# Fitting a two-helix minibinder to lumazine synthase

How does a small protein cover a surface that is greasy in some places and charged in others? Nonpolar side chains favor burial, while charges and backbone groups need new partners when they give up water. Our site mixes all of these across helices, strands and a loop. It belongs to 6,7-dimethyl-8-ribityllumazine synthase from Beijerinckia indica subsp. indica.

Here is the target: MAEPRRALAQMDDARISVGNARFLIIEAPYYEDIAAQLRAGAEAALTRAQARFDVVSVPGALEIPIALAIALDRAPALYQGAIALGCIIRGETYHFEIVANESARALTQLVVERKLPFGNGILTVETETQALERASVESGDKGGDAARAALALYRFSQEFGQVVEQAQIQAQRPVLTSGAR

And here is our starting binder, 65 residues long: SWKLRLFKRVMMVLLKQLRPKLMAFYEEVKQRAANGDDPAEVKEKMEIFRENMRILKEQMKDVRQ

The two are predicted to dock like this:
Amino acid sequence: MAEPRRALAQMDDARISVGNARFLIIEAPYYEDIAAQLRAGAEAALTRAQARFDVVSVPGALEIPIALAIALDRAPALYQGAIALGCIIRGETYHFEIVANESARALTQLVVERKLPFGNGILTVETETQALERASVESGDKGGDAARAALALYRFSQEFGQVVEQAQIQAQRPVLTSGAR
Amino acid sequence: SWKLRLFKRVMMVLLKQLRPKLMAFYEEVKQRAANGDDPAEVKEKMEIFRENMRILKEQMKDVRQ
């Protein structure tokens, strides 16, 4: 039996070019096996979209928002979007609630302030088994999902900009009525 | 403060990783120019490269001081 959603997604990727957009993957690869799956999924999704990308690593999820802010400030205009990858497992991460809540809050604030196309692939799970299921490229593929979210936001920003430009051109047109006014 | 120390540590880790990415970006721009891609886009990307190299050079100077 064919998988229509997967086929349609690949067709959509092929029809919507990201041009020469470059994405930054910022990973906290604390759990090596999980990180490898997340990274492989994100890289595959970006490659399929013919996007360029770079991967940088930081020690933990709390460092990801700061790392993104630094990259945006110290590499201006180099990246058109970003993807965060990481894994936080309850009971194995000291201060689990702090790490999960603060990383999510800081990332959201930063990307909204910078209007950055962004995908969040930081897993917050109860067990390693859950993490593996979500990260595995052959199952949950959450790394790929995060990359696809960043790509979708980038495409939205490009399409929305075109709509706004067309509306501004139309608003500049004089209003003509049957020669009366 | 611990926030300043964290920032400085992350900065050093990232600068070491970003330098080779910037050099790879330069090679990609050269490849696009050789392929005859859009000259205006190539010019814009070269400006991005030059500005990023200027920033990196300033950081290297600060480290030496």

Every structure and outcome here is computed rather than measured, so real binding may differ. We compare each step with the reference, the best design so far.

## Step 1: p.Leu6His

We begin on the binder's first helix, where Leu6 only grazes target Glu63. With histidine, the design ranks better and becomes the reference. The contact stays marginal and explains little, though a polar ring may be a more suitable neighbor for a carboxylate.

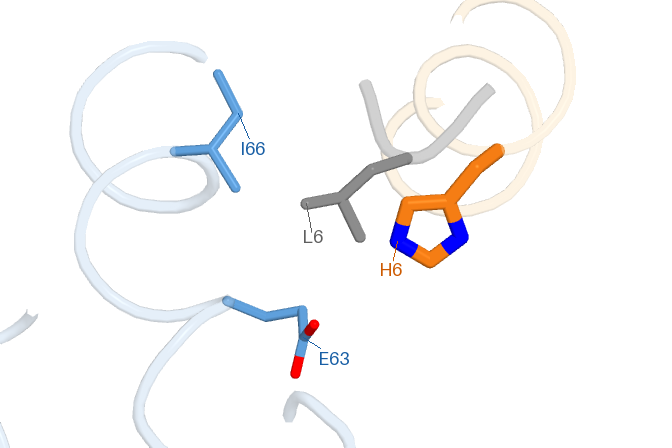
Here is p.Leu6His near target Glu63 and Ile66, with the old side chain gray, the new one orange and target residues blue. Each close-up shows one of several predicted models, with close polar atoms joined by dashes; the text goes by what most predictions agree on, which may be fewer bonds.

## Step 2: p.Asn52Arg

On the second helix, binder Asn52 rests against target Ala75 and hydrogen-bonds to the backbone of Pro76. Predicted binding is far weaker with arginine, so asparagine stays. The variant cannot be placed reliably; perhaps arginine is too long to reproduce that close backbone bond.

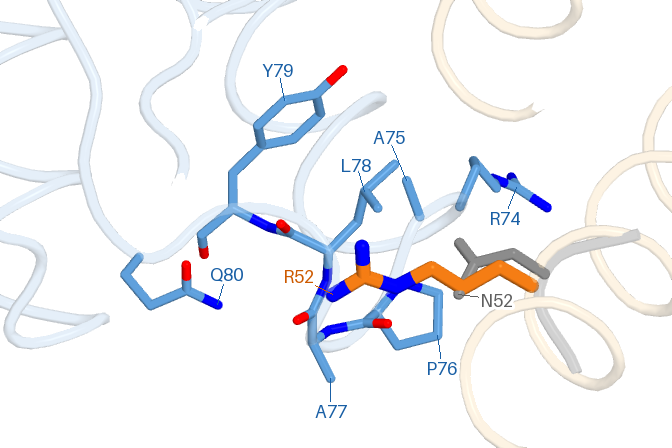
We see p.Asn52Arg on the earlier pose, beside target Arg74 through Gln80.

## Step 3: p.Phe25Tyr

Binder Phe25, on the first helix, lies against target Leu78. Adding a hydroxyl is computed to be favorable, and we carry it forward. Tyr25 touches target Arg22 as well as Leu78, although binder Leu15 loses contact with target Arg74. A ring with a polar tip plausibly suits this mixed patch.

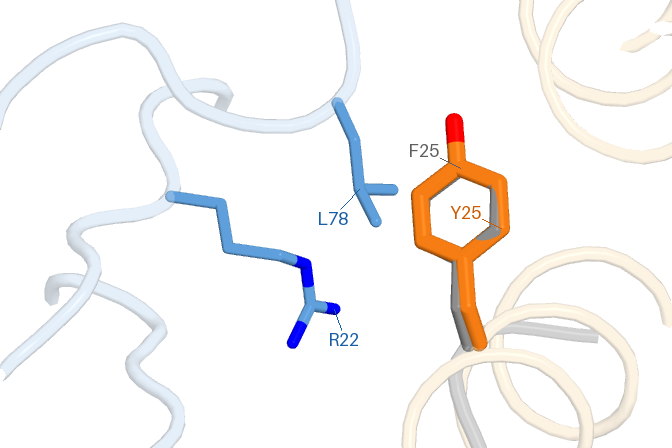
This is p.Phe25Tyr with target Arg22 and Leu78.

## Step 4: p.Gln59Asn

Binder Gln59, late in the second helix, leans on target Arg74. The shorter amide ranks better, giving us a new reference. Asn59 keeps that contact and adds a hydrogen bond to Arg74, which may account for the gain.

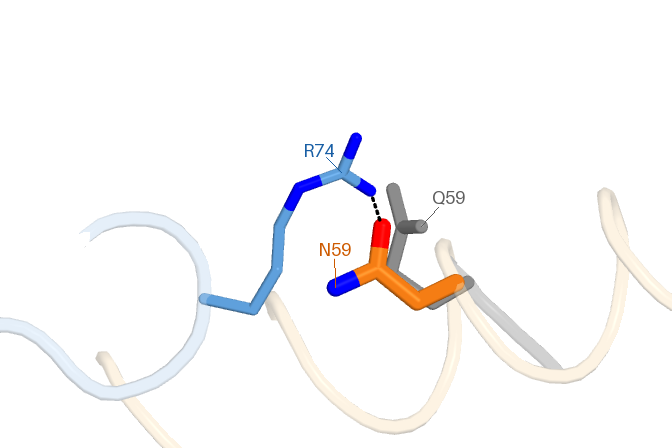
Target Arg74 appears beside p.Gln59Asn.

## Step 5: p.Val13Leu + p.Leu14Tyr + p.Lys21Ile

Along the binder's first helix, Val13 brushes target Ser57, and Leu14 nestles among target Val56, Ala67 and Ile70. Binder Lys21 meets target Asp54 and hydrogen-bonds to the Val55 backbone. Together the edits rank far worse and are dropped. No dependable arrangement emerges. Tyrosine may crowd the nonpolar patch, and isoleucine cannot supply lysine's bond, but we cannot separate their effects.

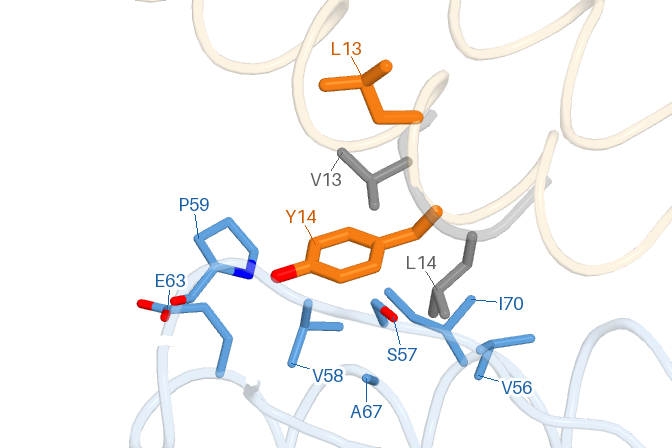
The earlier pose carries p.Val13Leu + p.Leu14Tyr, near target Val56, Ser57, Ala67 and Ile70.

## Step 6: p.Leu22Phe

Binder Leu22, also on the first helix, contacts target Leu78. Phenylalanine is computed to be strongly unfavorable, and the reference stands. Its contacts are uncertain, but both residues are hydrophobic, so the rigid ring's size or shape is a likely difficulty.

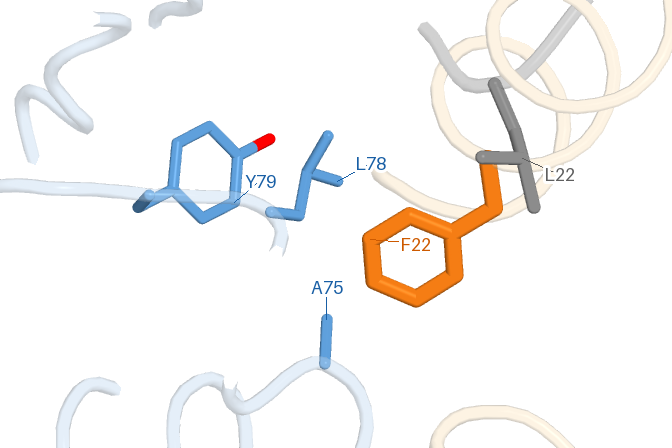
Here p.Leu22Phe appears with target Ala75, Leu78 and Tyr79.

## Step 7: p.Lys45Asn

Binder Lys45, on the second helix, scarcely reaches target Asn20. The asparagine variant ranks far worse, so we keep lysine. The prediction settles on no trustworthy complex, and so slight an original contact does not explain the loss.

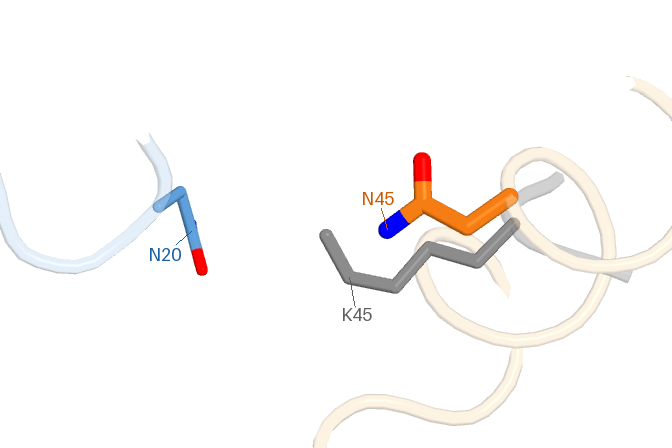
We see p.Lys45Asn on the earlier pose, near target Asn20.

## Step 8: p.Lys21Gln

Now binder Lys21 changes alone, where it touches target Asp54 and bonds to the Val55 backbone. Glutamine makes predicted binding far weaker and is not retained. The geometry is unresolved. Since glutamine can still donate hydrogen bonds, we might infer that lysine's reach or its positive charge near the aspartate matters.

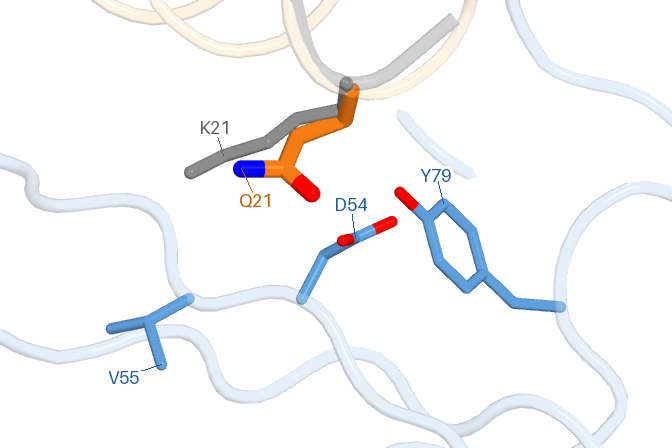
Target Asp54, Val55 and Tyr79 accompany p.Lys21Gln on the earlier pose.

## Step 9: p.Met11Gln + p.Leu14Glu + p.Arg32Ala

On the first helix, binder Met11 touches target Ile70, and binder Leu14 meets target Val56, Ala67 and Ile70. Binder Arg32 sits near the like charge of target Arg52. This combination ranks far worse and is set aside. We have no reliable new contacts. Burying polar groups, especially a carboxylate, could outweigh any relief from repulsion, though no edit is isolated.

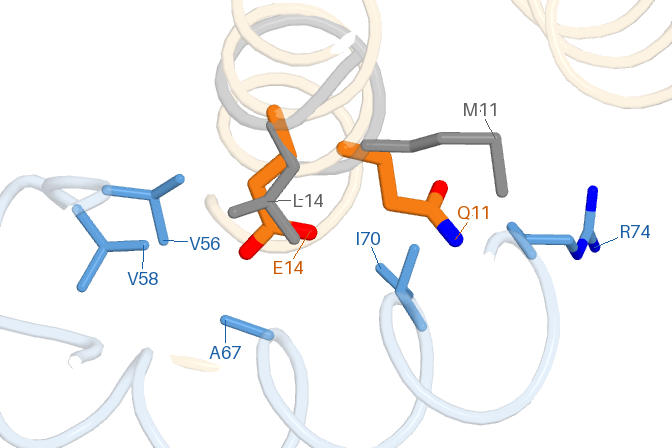
The earlier pose carries p.Met11Gln + p.Leu14Glu, near target Val56, Ala67, Ile70 and Arg74.

## Step 10: p.Leu14Met + p.Arg32Gln + p.Asn52Ile

Binder Leu14 occupies that same nonpolar patch, binder Arg32 neighbors target Arg52, and binder Asn52 bonds to the backbone of target Pro76. The set is computed to be strongly unfavorable, leaving the reference unchanged. The binder's placement is doubtful. Isoleucine has no side-chain hydrogen bond to offer, and flexible methionine may fit less snugly, but any of the three edits could contribute.

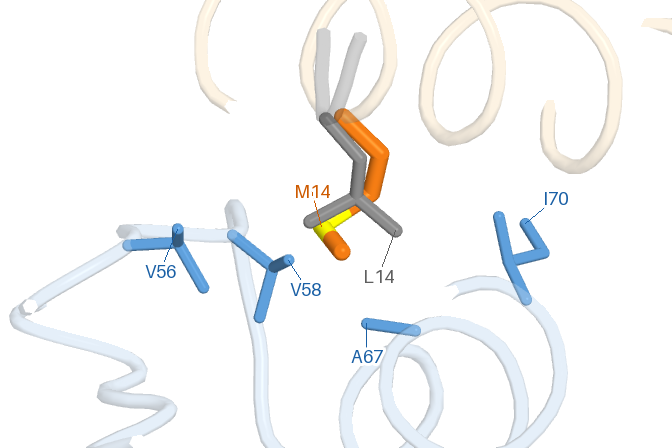
This view shows p.Leu14Met among target Val56, Val58, Ala67 and Ile70.

## Step 11: p.His6Leu + p.Gln17Glu + p.Asn59Gln

In the current reference, all three binder residues make hydrogen bonds: His6 to target Glu63, Gln17 to the backbone of target Ser57, and Asn59 to target Arg74. Predicted binding is far weaker after the edits, and we keep none. No clear complex forms in the prediction. Two edits undo earlier gains, while glutamate lacks glutamine's hydrogen-bond donor, so several losses may add up.

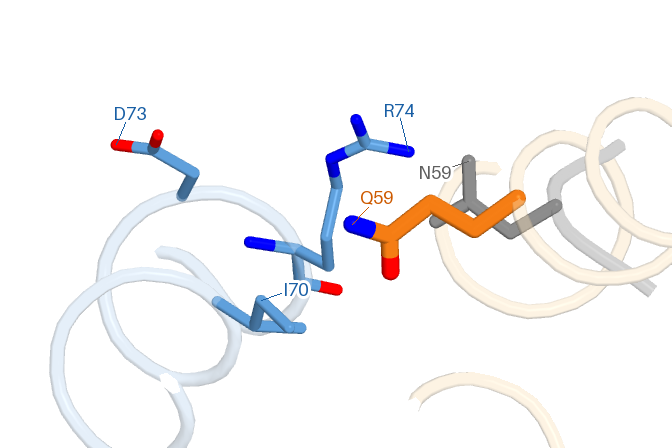
We see p.Asn59Gln on the earlier pose, with target Ile70, Asp73 and Arg74.

## Step 12: p.Val13Leu + p.Gln17Arg + p.Glu28Arg

Binder Val13 skims target Ser57, and binder Gln17 lies against target Val56 and Ser57. Farther along the first helix, binder Glu28 forms salt bridges with target Arg22 and Arg52. The variant ranks far worse and is discarded. Its position is uncertain. Placing a positive charge beside two arginines is a plausible cause, although the other edits may share responsibility.

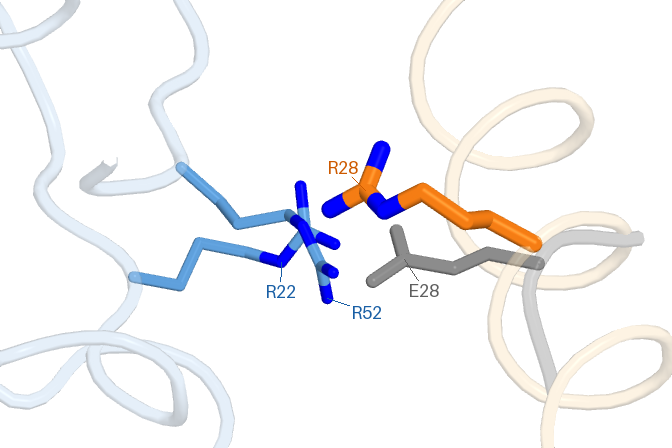
Target Arg22 and Arg52 accompany p.Glu28Arg on the earlier pose.

## Step 13: p.Tyr25Met

We return to binder Tyr25, resting against target Arg22 and Leu78. With methionine, predicted binding is far weaker, so tyrosine remains. We cannot trust the new contacts, but comparing all three residues tried here suggests that a broad aromatic face serves better than a flexible chain.

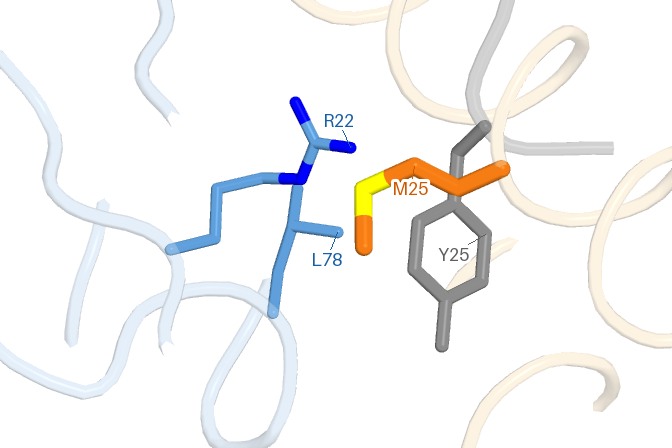
Here is p.Tyr25Met beside target Arg22 and Leu78.

## Step 14: p.Phe7Tyr + p.Tyr26Arg + p.Leu56Tyr

Binder Phe7 covers target Ile66 and Ile70, while binder Tyr26 and Leu56, one on each helix, make no consistent target contact. This combination ranks better, and all three edits enter the reference. Tyr7 keeps both isoleucine contacts, Arg26 and Tyr56 gain no steady partner on the target, and binder Gln17 loses its packing against target Ser57. These contacts do not explain the gain, and we cannot credit any single edit.

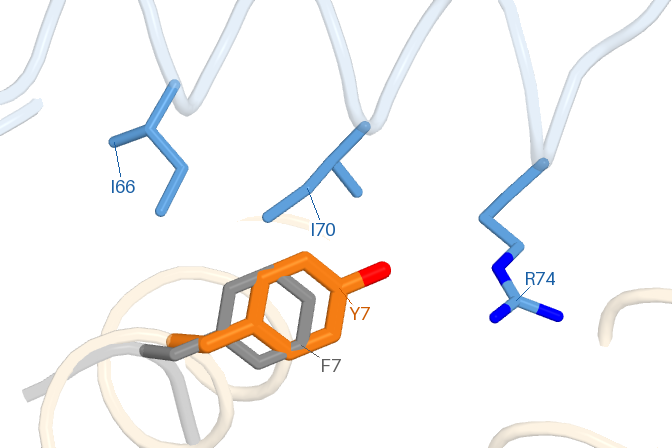
This is p.Phe7Tyr with target Ile66, Ile70 and Arg74.

## Step 15: p.Tyr7Asp

Binder Tyr7 now spans target Ile66 and Ile70 from early in the first helix. Aspartate is computed to be unfavorable, and we retain tyrosine. Asp7 reaches only Ile66, suggesting that a short, charged side chain covers this greasy surface poorly.

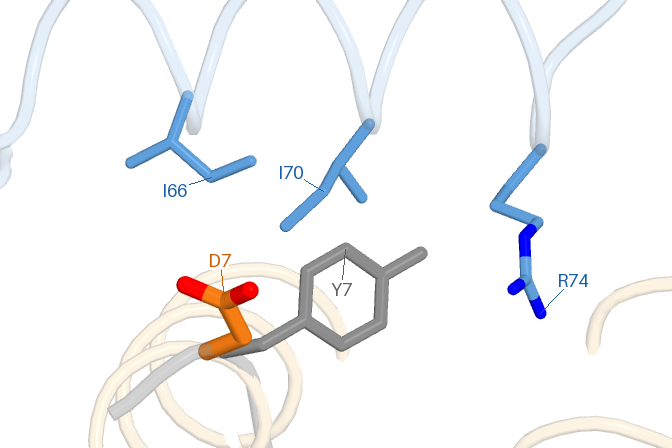
Target Ile66, Ile70 and Arg74 appear around p.Tyr7Asp.

## Step 16: p.Val10Glu

One helical turn along, binder Val10 sits against target Glu63, Ile66, Ala67 and Ile70. Glutamate ranks far worse, so valine stays. Without a dependable structure, we can only infer a penalty for burying a negative charge among nonpolar groups and beside another carboxylate.

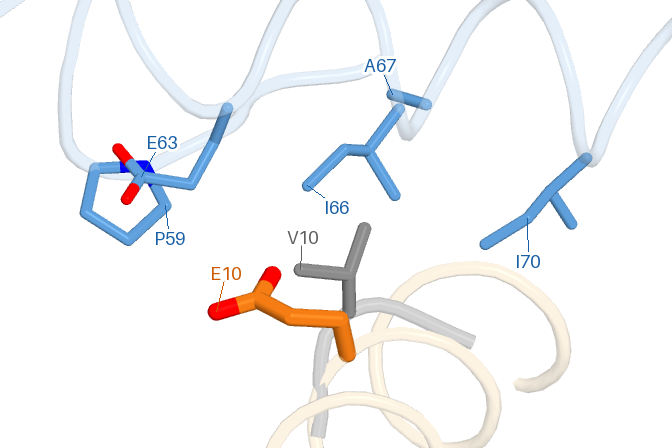
We see p.Val10Glu with target Glu63, Ile66, Ala67 and Ile70.

## Step 17: p.Asn52Arg

This edit recurs in the updated reference, where binder Asn52 still touches target Ala75 and bonds to the Pro76 backbone. Predicted binding is again far weaker, and asparagine is kept. Placement is once more unreliable, and the agreement across two backgrounds suggests that a compact amide suits this loop better.

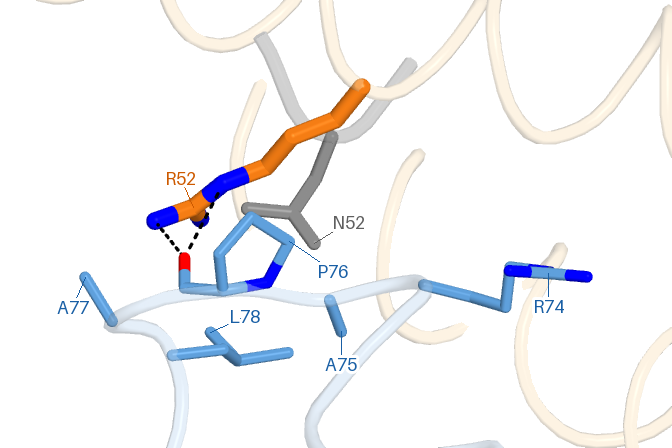
Here p.Asn52Arg appears beside target Arg74 through Leu78.

## What this target wants from a binder

The best design in the series carries p.Leu6His + p.Phe7Tyr + p.Phe25Tyr + p.Tyr26Arg + p.Leu56Tyr + p.Gln59Asn. It ranks far better than the start, and its interface is predicted with confidence.

Its sequence is: SWKLRHYKRVMMVLLKQLRPKLMAYREEVKQRAANGDDPAEVKEKMEIFRENMRIYKENMKDVRQ

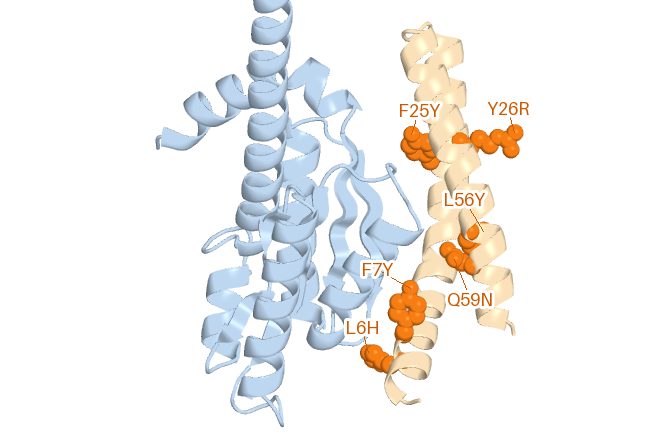
The whole final complex shows the target pale blue, the binder pale orange and side chains that differ from the start as orange spheres.

The predictions favor a largely nonpolar face on the binder's first helix, with an aromatic ring at position 7, Val10, Met11 and Leu14 together covering target Val56, Ile66, Ala67 and Ile70. Beside it, they prefer histidine to leucine at binder position 6, near target Glu63. Farther along, they favor leucine over phenylalanine at binder position 22, and tyrosine at 25 against target Arg22 and Leu78.

Around this packing, the favored design matches polar groups by charge and length. Binder Gln17, Lys21 and Asn52 bond to the target backbone at Ser57, Val55 and Pro76, respectively. Binder Glu28 pairs with target Arg22 and Arg52, and binder Asn59 bonds to target Arg74. Our evidence for binder positions 11, 14, 17 and 28 is less direct, because they change only in combinations.

The predictions argue against acidic residues on the nonpolar face, losing the ring at binder position 25, or putting a long arginine at 52. They also favor keeping lysine at binder positions 21 and 45, even though the contacts suggest a reason only for the first.